# Fitting a nanobody to the helices of an ABM domain

How does a binder grip a surface rich in alanine? The site on this target, a bacterial ABM domain-containing protein, is mostly helical, and its methyl groups offer little to hold. Among them lie acidic residues, a histidine and a proline. A binder has to cover the nonpolar patches without burying polar groups that have no partner.

The target sequence: MILVLGTVRLAPDNLERARAAMDAVISASRAEDGCIAYSYAQDVLDPTIVHVVEKWRDRETLDAHFRTPHLQEWRATWDDIGITDRKLTIFDIDEGSPI

The starting nanobody: QVQLVESGGGVVQPGRSLRLSCAASGSLSGIISVGWYRQAPGKQRELVASIIIAGGITNYADSVKGRFTISRDNSKNTMYLQMNSLKPEDTAVYYCYALQVPPIPGGKRRVYVYWGQGTQVTVSS

Folding the sequences together gives this model.
């Protein structure tokens, strides 16, 4: 199982402008085969930070996600909406245990 | 179950303009974005321009910014690509596309990608 974690920086006013684009990429990504989780979350203490959390069944399904039109479309919006400082990391994980 | 039909391609001299059209038909509920890709000989398809339906957000590849304009006429279910100041590097087959996430009660949602047949644009002196 693959975990993608990280952050991007996005001014809070630009988050409202970007909401429709985020809905489009999130909705389409969640509908992909092998997508277990896909979420963007604004940090409650620093509203310029958006946390990115993704879980994928395997590397093959994550690689397929990188080739989708909805991801390419989302990446094309980044300069206009002002996404900066993108810092994402891929981890190999097990299923974990609930707490 | 979306059909897309492109038109408006052709052969033009550098610096001229073309307008591409893409007519959509079929079951159009749940379309979240539409746009244009192009493929030059020996290259992969690349995004040219798109519209995210919610919010009307337009996007352009860096190579076409300021020269190309994407638009929609909702009354005709038709999308357009106005291509101005054409260059030889714009020579490609142009494909319209649509992304659909239809509402499915009680089921897992699916994303569908639809492509047109393509229209050739050739820019040559």
């Amino acid at each position: 199982m693959i975990l993608v974690l990280g952050t991007v920086r996005l001014a809070p006013d630009n988050l409202e402008r970007a909401r429709a684009a985020m809905d489009a990429v999130i909705s389409a990504s969640r509908a992909e085969d092998g997508c277990i989780a896909y979420s963007y979350a604004q940090d409650v203490l620093d509203p310029t930070i958006v946390h990115v959390v993704e879980k994928w069944r395997d590397r093959e399904t994550l690689d397929a996600h990188f080739r989708t039109p909805h991801l390419q479309e989302w990446r094309a919006t980044w300069d206009d909406i002002g996404i900066t400082d993108r810092k994402l990391t891929i981890f190999d994980i097990d299923e974990g245990s609930p707490i | 179950q979306v059909q897309l039909v492109e038109s408006g391609g052709g052969v033009v001299q550098p610096g001229r303009s073309l307008r591409l059209s893409c007519a959509a038909s079929g079951s159009l509920s749940g379309i979240i974005s539409v746009g244009w890709y192009r493929q030059a000989p020996g290259k992969q398809r690349e995004l040219v321009a798109s519209i995210i339906i919610a919010g009307g957000i337009t996007n352009y590849a860096d190579s076409v910014k300021g020269r190309f304009t994407i638009s929609r006429d909702n009354s005709k279910n038709t999308m357009y690509l106005q291509m101005n100041s054409l260059k030889p590097e714009d020579t490609a087959v142009y494909y319209c596309y649509a992304l659909q996430v239809p509402p499915i009660p009680g089921g897992k949602r699916r994303v569908y990608v639809y492509w047109g047949q393509g229209t050739q644009v050739t820019v040559s002196s």

Residues are numbered sequentially along each chain, not by an antibody scheme. All structures and changes in binding here are computed, and none is measured.

At the start, the binder's CDR1 and CDR2 loops lie against the target's Ala21, Ala24, Glu73, Ala76 and Thr77, while CDR3 covers Ala28, Ala31, Pro69 and His70. The binder's Ser33, Ser50 and Tyr97 hydrogen-bond to Glu73. Each design makes its replacements in the template, meaning the best nanobody so far, and is compared with it.

## 1. R109L

What does R109L do in CDR3? Predicted binding is essentially unchanged, so the template stays. Arginine only grazes the target's Ala31, whereas leucine rests against it. A nonpolar side chain suits that methyl group, but the contact is probably too peripheral to matter.

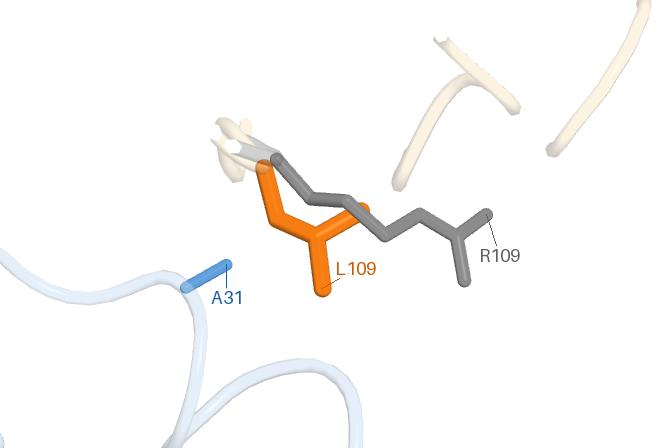
R109L beside Ala31, with the old side chain in gray, the new one in orange and target residues in blue. These views use one predicted model apiece and draw its polar contacts as dashes; some don't hold up in repeat predictions, and the text doesn't count them.

## 2. G55M

What follows from G55M in CDR2? The design is a far poorer predicted binder. Glycine just brushes the target's Ala20, and with methionine the nanobody cannot be placed reliably. There may be no room for a side chain, or the loop may need a backbone shape that favors glycine.

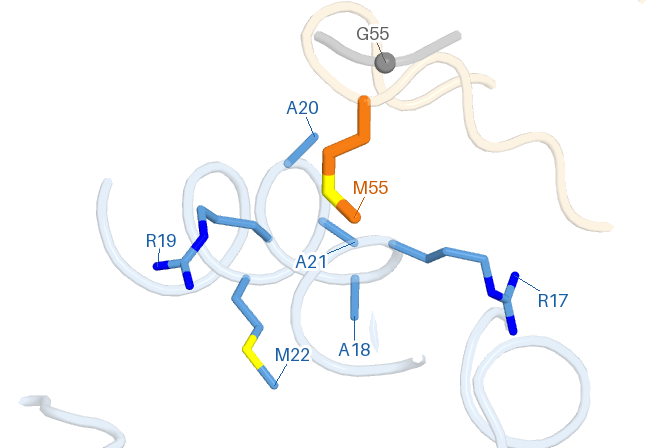
G55M laid onto the earlier design's pose, near the target's Arg17 to Met22.

## 3. G55N and V111Y

How does G55N in CDR2 fare with V111Y in CDR3? The pair scores far below the template. No dependable pose remains to show what becomes of glycine's light touch on the target's Ala20, or valine's fit against Ala28 and Ala31. Both replacements add bulk near small residues, and either could be responsible.

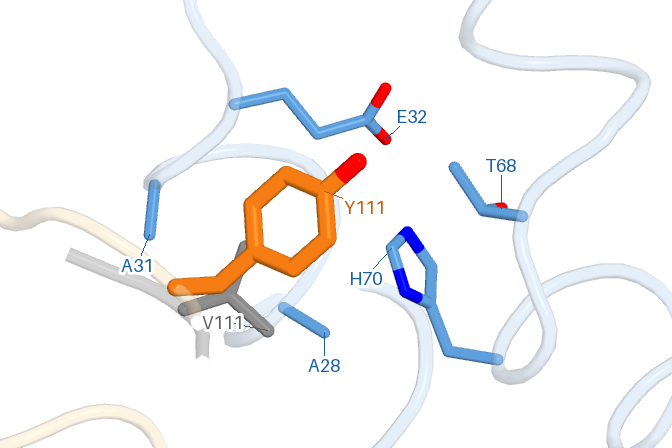
V111Y with the target's Ala28, Ala31, Glu32, Thr68 and His70.

## 4. V113M

What happens with V113M, late in CDR3? Predicted binding is reduced. Valine sits against the ring of the target's Pro69, while the methionine design has no well-defined pose. Both are nonpolar, which suggests that valine's compact, branched shape matters.

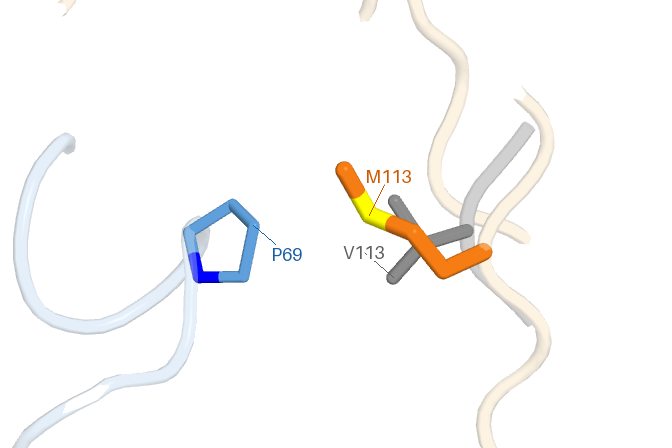
V113M next to the target's Pro69.

## 5. I57N

What is the effect of I57N in CDR2? The design scores about level with the template and is not kept. Isoleucine lies against the target's Ala21, whereas asparagine only skims Arg17 and Ala20. That nonpolar contact apparently contributes little here.

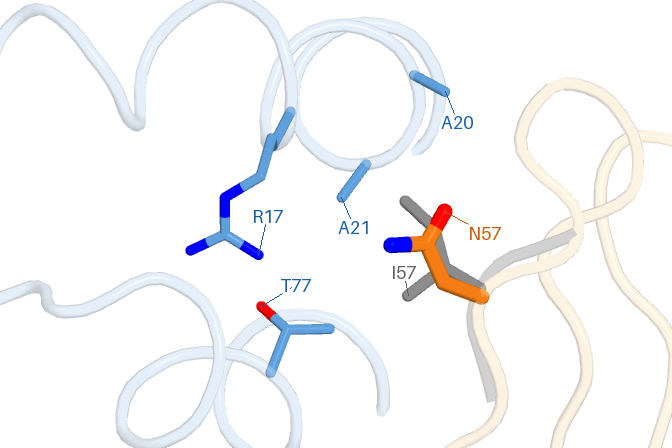
I57N among the target's Arg17, Ala20, Ala21 and Thr77.

## 6. A54F and L99F

How do A54F in CDR2 and L99F in CDR3 work together? This is expected to be a much weaker binder. In the template, alanine lightly touches the target's Ala20, and leucine fits against Pro69 and His70. With two phenylalanines, placement becomes uncertain. The rings may crowd the helices, though their effects cannot be separated.

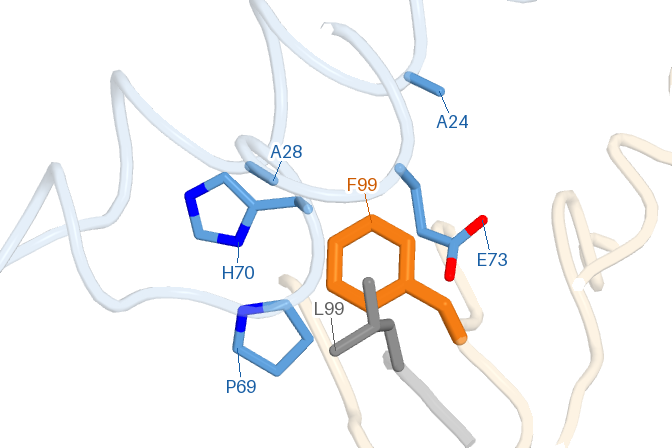
L99F with the target's Ala24, Ala28, Pro69, His70 and Glu73.

## 7. I52P

What does I52P bring to CDR2? Predicted binding is sharply reduced. Isoleucine spans the target's Ala21 and Glu73, and the proline design finds no reliable pose. Proline reaches less far, lacks a backbone NH and restricts the chain, so it may disturb both the contact and the loop.

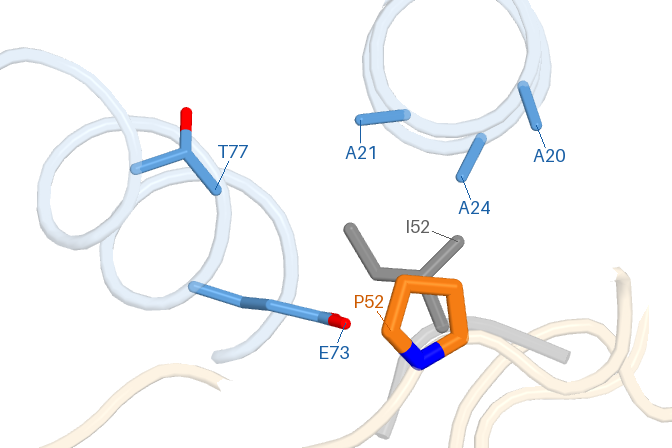
I52P near the target's Ala20, Ala21, Ala24, Glu73 and Thr77.

## 8. P102A

What comes of P102A in CDR3? The design is a far better predicted binder and becomes the template. Neither proline nor alanine makes a lasting contact with the target. Elsewhere, however, the binder's Tyr97 now rests on the target's Pro69, and the backbone of the binder's Val111 hydrogen-bonds to that of the target's Ala31.

Removing proline's constraint plausibly lets CDR3 settle more closely. A backbone bond suits this patch, since alanine's side chain cannot form hydrogen bonds.

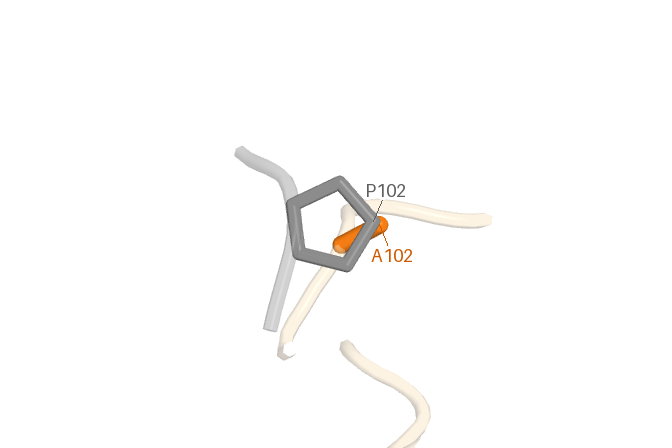
P102A, with no target residue close enough to be drawn.

## 9. Y97P and V111F

How does CDR3 respond to Y97P with V111F? The design scores far below the new template. Tyrosine lies against the target's Pro69 and Glu73 and hydrogen-bonds to the latter, and proline does none of this. Phenylalanine keeps valine's contacts with the target's Ala28, Ala31 and His70, including the backbone bond, but loses Glu32.

The binder's Tyr37 gains a hydrogen bond to Glu73, and its Leu47 moves against the same residue, yet this does not compensate. Proline may distort the base of CDR3, but neither replacement is tested alone.

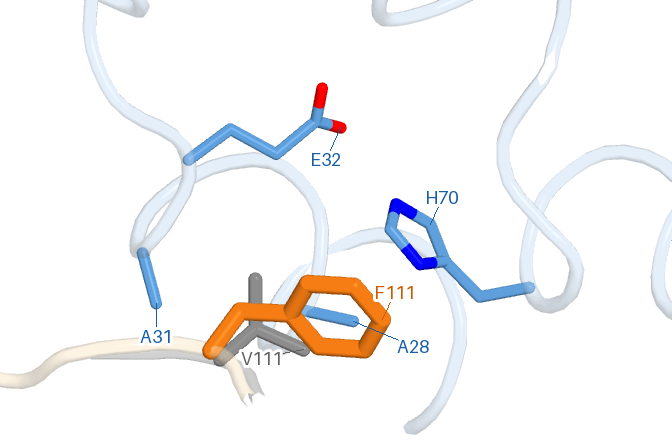
V111F with the target's Ala28, Ala31, Glu32 and His70.

## 10. R110L

What does R110L change in CDR3? The result is a poorer predicted binder. Both side chains merely graze the target's Ala31. The binder's Ser50 regains a hydrogen bond to the target's Glu73, but its Val111 loses the backbone bond to Ala31. Arginine may therefore help indirectly, by keeping its neighbor in position.

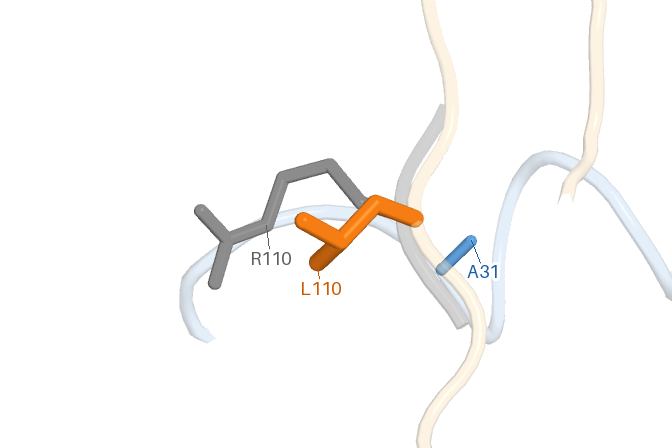
R110L beside the target's Ala31.

## 11. L99D

How does L99D fare in CDR3? Predicted binding is reduced. Leucine covers the target's Pro69 and His70. Aspartate stays against His70 and hydrogen-bonds to both its side chain and its backbone, but gives up Pro69. The new bonds probably fail to repay the cost of drawing a charge out of water near the target's acidic Glu73.

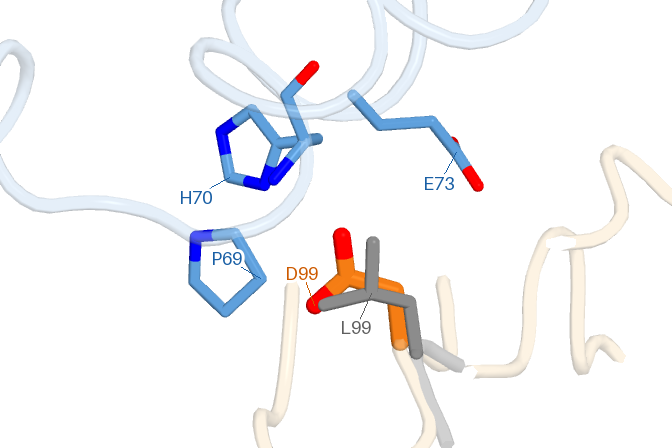
L99D with the target's Pro69, His70 and Glu73.

## 12. L99H

And L99H, at the same position? The design is expected to be a far weaker binder. Leucine's fit against the target's Pro69 and His70 gives way to an uncertain pose. A rigid, polar ring may suit this space poorly, which would also fit the earlier design containing L99F.

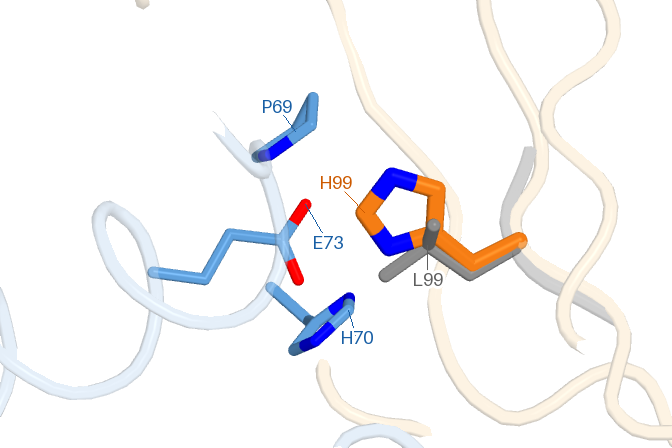
L99H with the target's Pro69, His70 and Glu73.

## 13. Y97N and R109Y

What do Y97N and R109Y do together in CDR3? Predicted binding hardly moves, and the template stays. Asparagine loses tyrosine's hydrogen bond to the target's Glu73 and only brushes that residue and Pro69. At binder position 109, tyrosine touches the target's Ala31 as lightly as arginine does.

The binder's Tyr37 again hydrogen-bonds to Glu73, with its Leu47 alongside, and may stand in for the lost partner. Tyr97 is thus replaceable in this combination, so the loss of its contacts alone is unlikely to explain design 9.

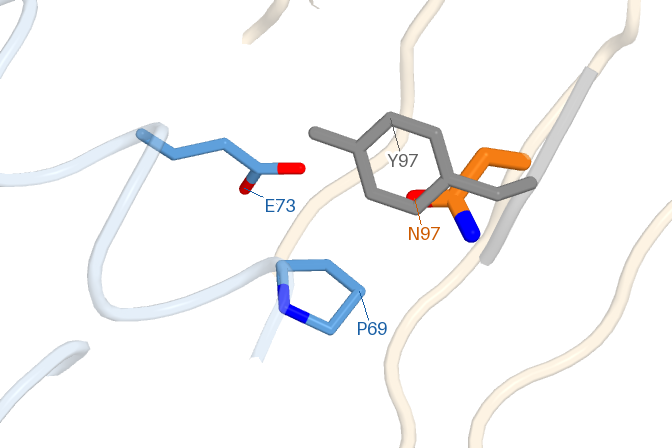
Y97N near the target's Pro69 and Glu73.

## 14. A54K and N59S

What follows from A54K and N59S, both in CDR2? This is a better predicted binder, and both replacements pass into the template. Where alanine only skims the target's Ala20, lysine lies along it and forms a salt bridge with Asp23. Serine keeps asparagine's contact with the target's Ala76 but lets go of Thr77.

Lysine suits this spot, with a hydrocarbon stem for the alanine and a positive tip for the acid. The salt bridge is a plausible source of the gain, but the credit belongs to the pair.

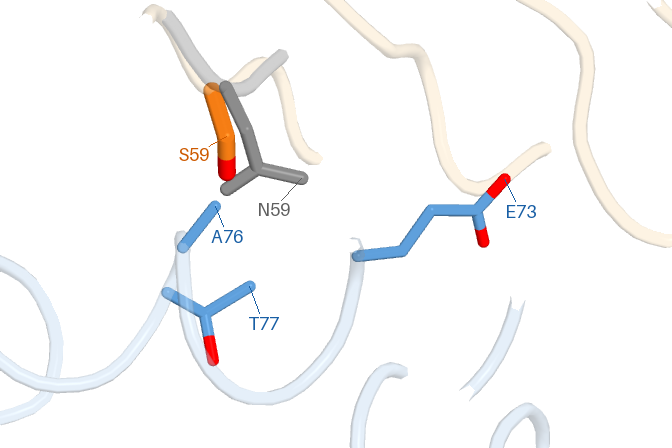
N59S near the target's Glu73, Ala76 and Thr77.

## 15. L99V

What is the effect of L99V in CDR3? Predicted binding is improved, and this design becomes the template. Leucine presses on the target's Pro69 and His70, whereas valine only lightly touches these, Ala28 and Glu73. Meanwhile Trp115, in the binder's framework, comes to rest on Pro69.

A smaller nonpolar residue may let the surrounding surfaces close together. That reading fits the poorer predictions for the charged and ring-bearing side chains tried here.

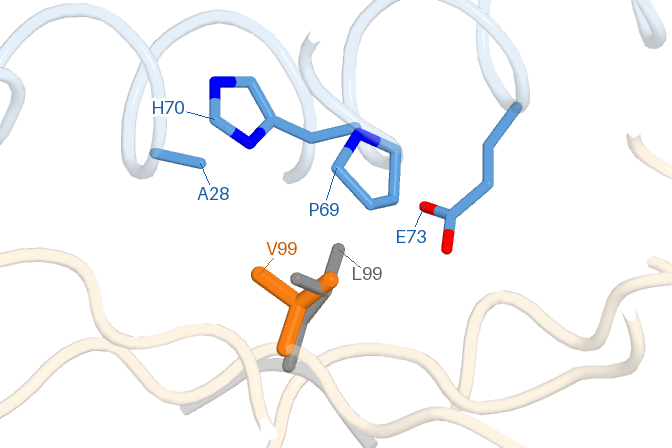
L99V among the target's Ala28, Pro69, His70 and Glu73.

## 16. S33V

What happens with S33V in CDR1? The design scores far below the template. Serine hydrogen-bonds to the target's Glu73, while valine can only press against it. The binder's Tyr37, Leu47 and Ser50 also lose their respective contacts with the target's Pro69, Gln72 and Glu73. Putting methyl groups where a hydroxyl meets the carboxylate probably leaves the charge poorly satisfied and unsettles nearby packing.

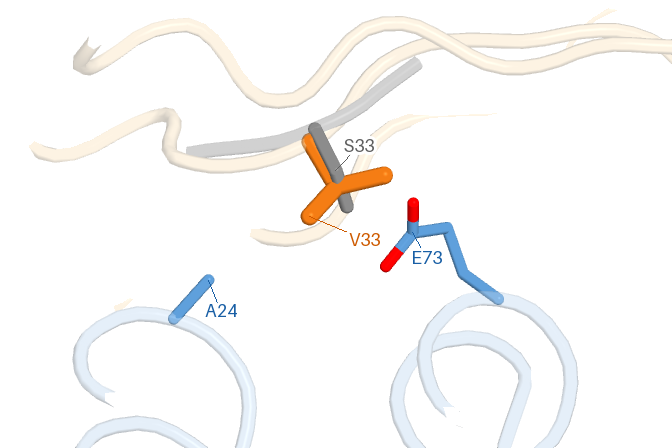
S33V with the target's Ala24 and Glu73.

## 17. S33N and I52M

How does S33N in CDR1 combine with I52M in CDR2? Predicted binding falls steeply. The template has serine bonded to the target's Glu73 and isoleucine against Ala21, but this design cannot be positioned with confidence. Asparagine can donate hydrogen bonds and methionine is nonpolar, so shape may be the difficulty, at either position or both.

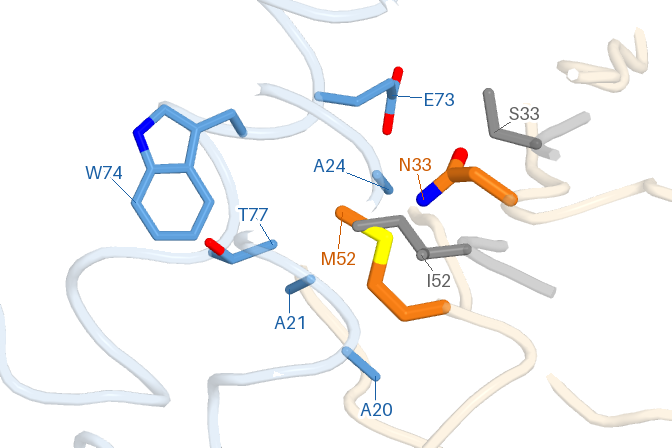
S33N and I52M near the target's Ala21, Ala24, Glu73, Trp74 and Thr77.

## 18. I57K and Y97R

What comes of I57K in CDR2 with Y97R in CDR3? The design is a much poorer predicted binder and is set aside. Isoleucine covers the target's Ala20 and Ala21, and tyrosine engages Pro69 and Glu73, but no trustworthy pose emerges once they are replaced. Both positions accept asparagine in earlier designs, so length or positive charge is a likelier problem than polarity. Which replacement matters more is unresolved.

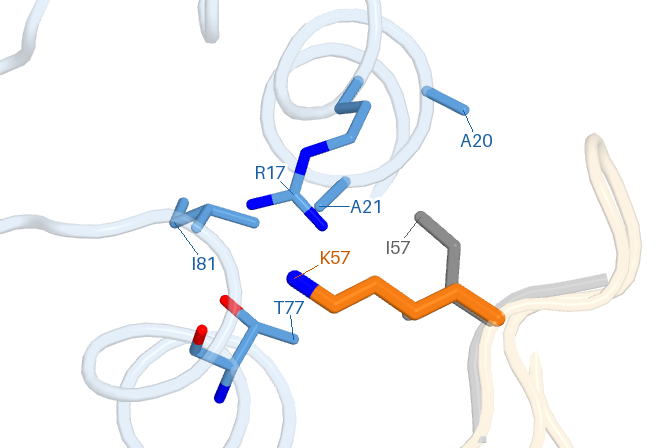
I57K laid onto the earlier design's pose, near the target's Arg17, Ala20, Ala21, Thr77 and Ile81.

## The final nanobody

The best overall is design 15, which carries A54K, N59S, L99V and P102A. It is a far better predicted binder than the start, and its interface is modelled with confidence.

Its sequence: QVQLVESGGGVVQPGRSLRLSCAASGSLSGIISVGWYRQAPGKQRELVASIIIKGGITSYADSVKGRFTISRDNSKNTMYLQMNSLKPEDTAVYYCYAVQVAPIPGGKRRVYVYWGQGTQVTVSS

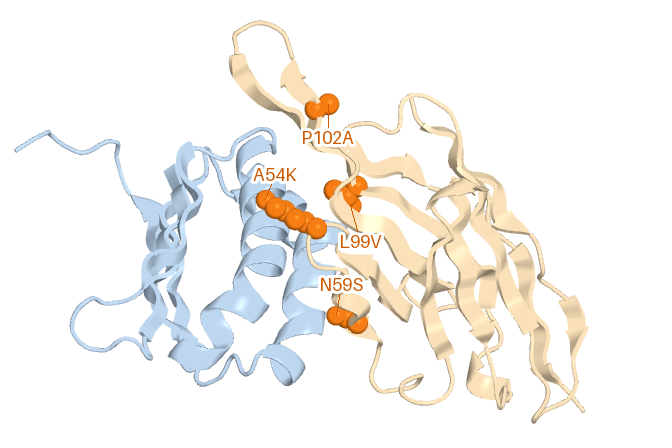
The final complex, with the target in pale blue, the binder in pale orange and the side chains that differ from the start as orange spheres.

## What this target wants

Around the target's Glu73, the predictions favor well-placed hydrogen-bond donors, especially the binder's small Ser33. The binder's Tyr97 supplies another, though Tyr37 may be able to take over that role.

Along the target's alanines, they favor aliphatic side chains at binder positions 32, 52, 101 and 111, together with the backbone bond from Val111 to the target's Ala31. Alanine is preferred to proline at binder position 102, apparently for the shape it allows CDR3. The target's Pro69 is covered by the binder's Tyr37, Tyr97, Val113 and Trp115, with a small nonpolar residue favored nearby at position 99.

In CDR2, the predictions favor keeping Gly55 and pairing Ser59 with Lys54, which reaches the target's Asp23. The binder's Asp62 remains near the target's like-charged Asp79, a possible repulsion that no design tests.

The predictions weigh against valine at binder position 33, proline at 52, aspartate or histidine at 99, leucine at 110, and methionine at 55 or 113. Combinations that add aromatic bulk at 99 or 111, or long positive side chains at 57 and 97, also fare poorly. On this surface, a close fit appears to count for more than larger side chains or extra hydrogen bonds.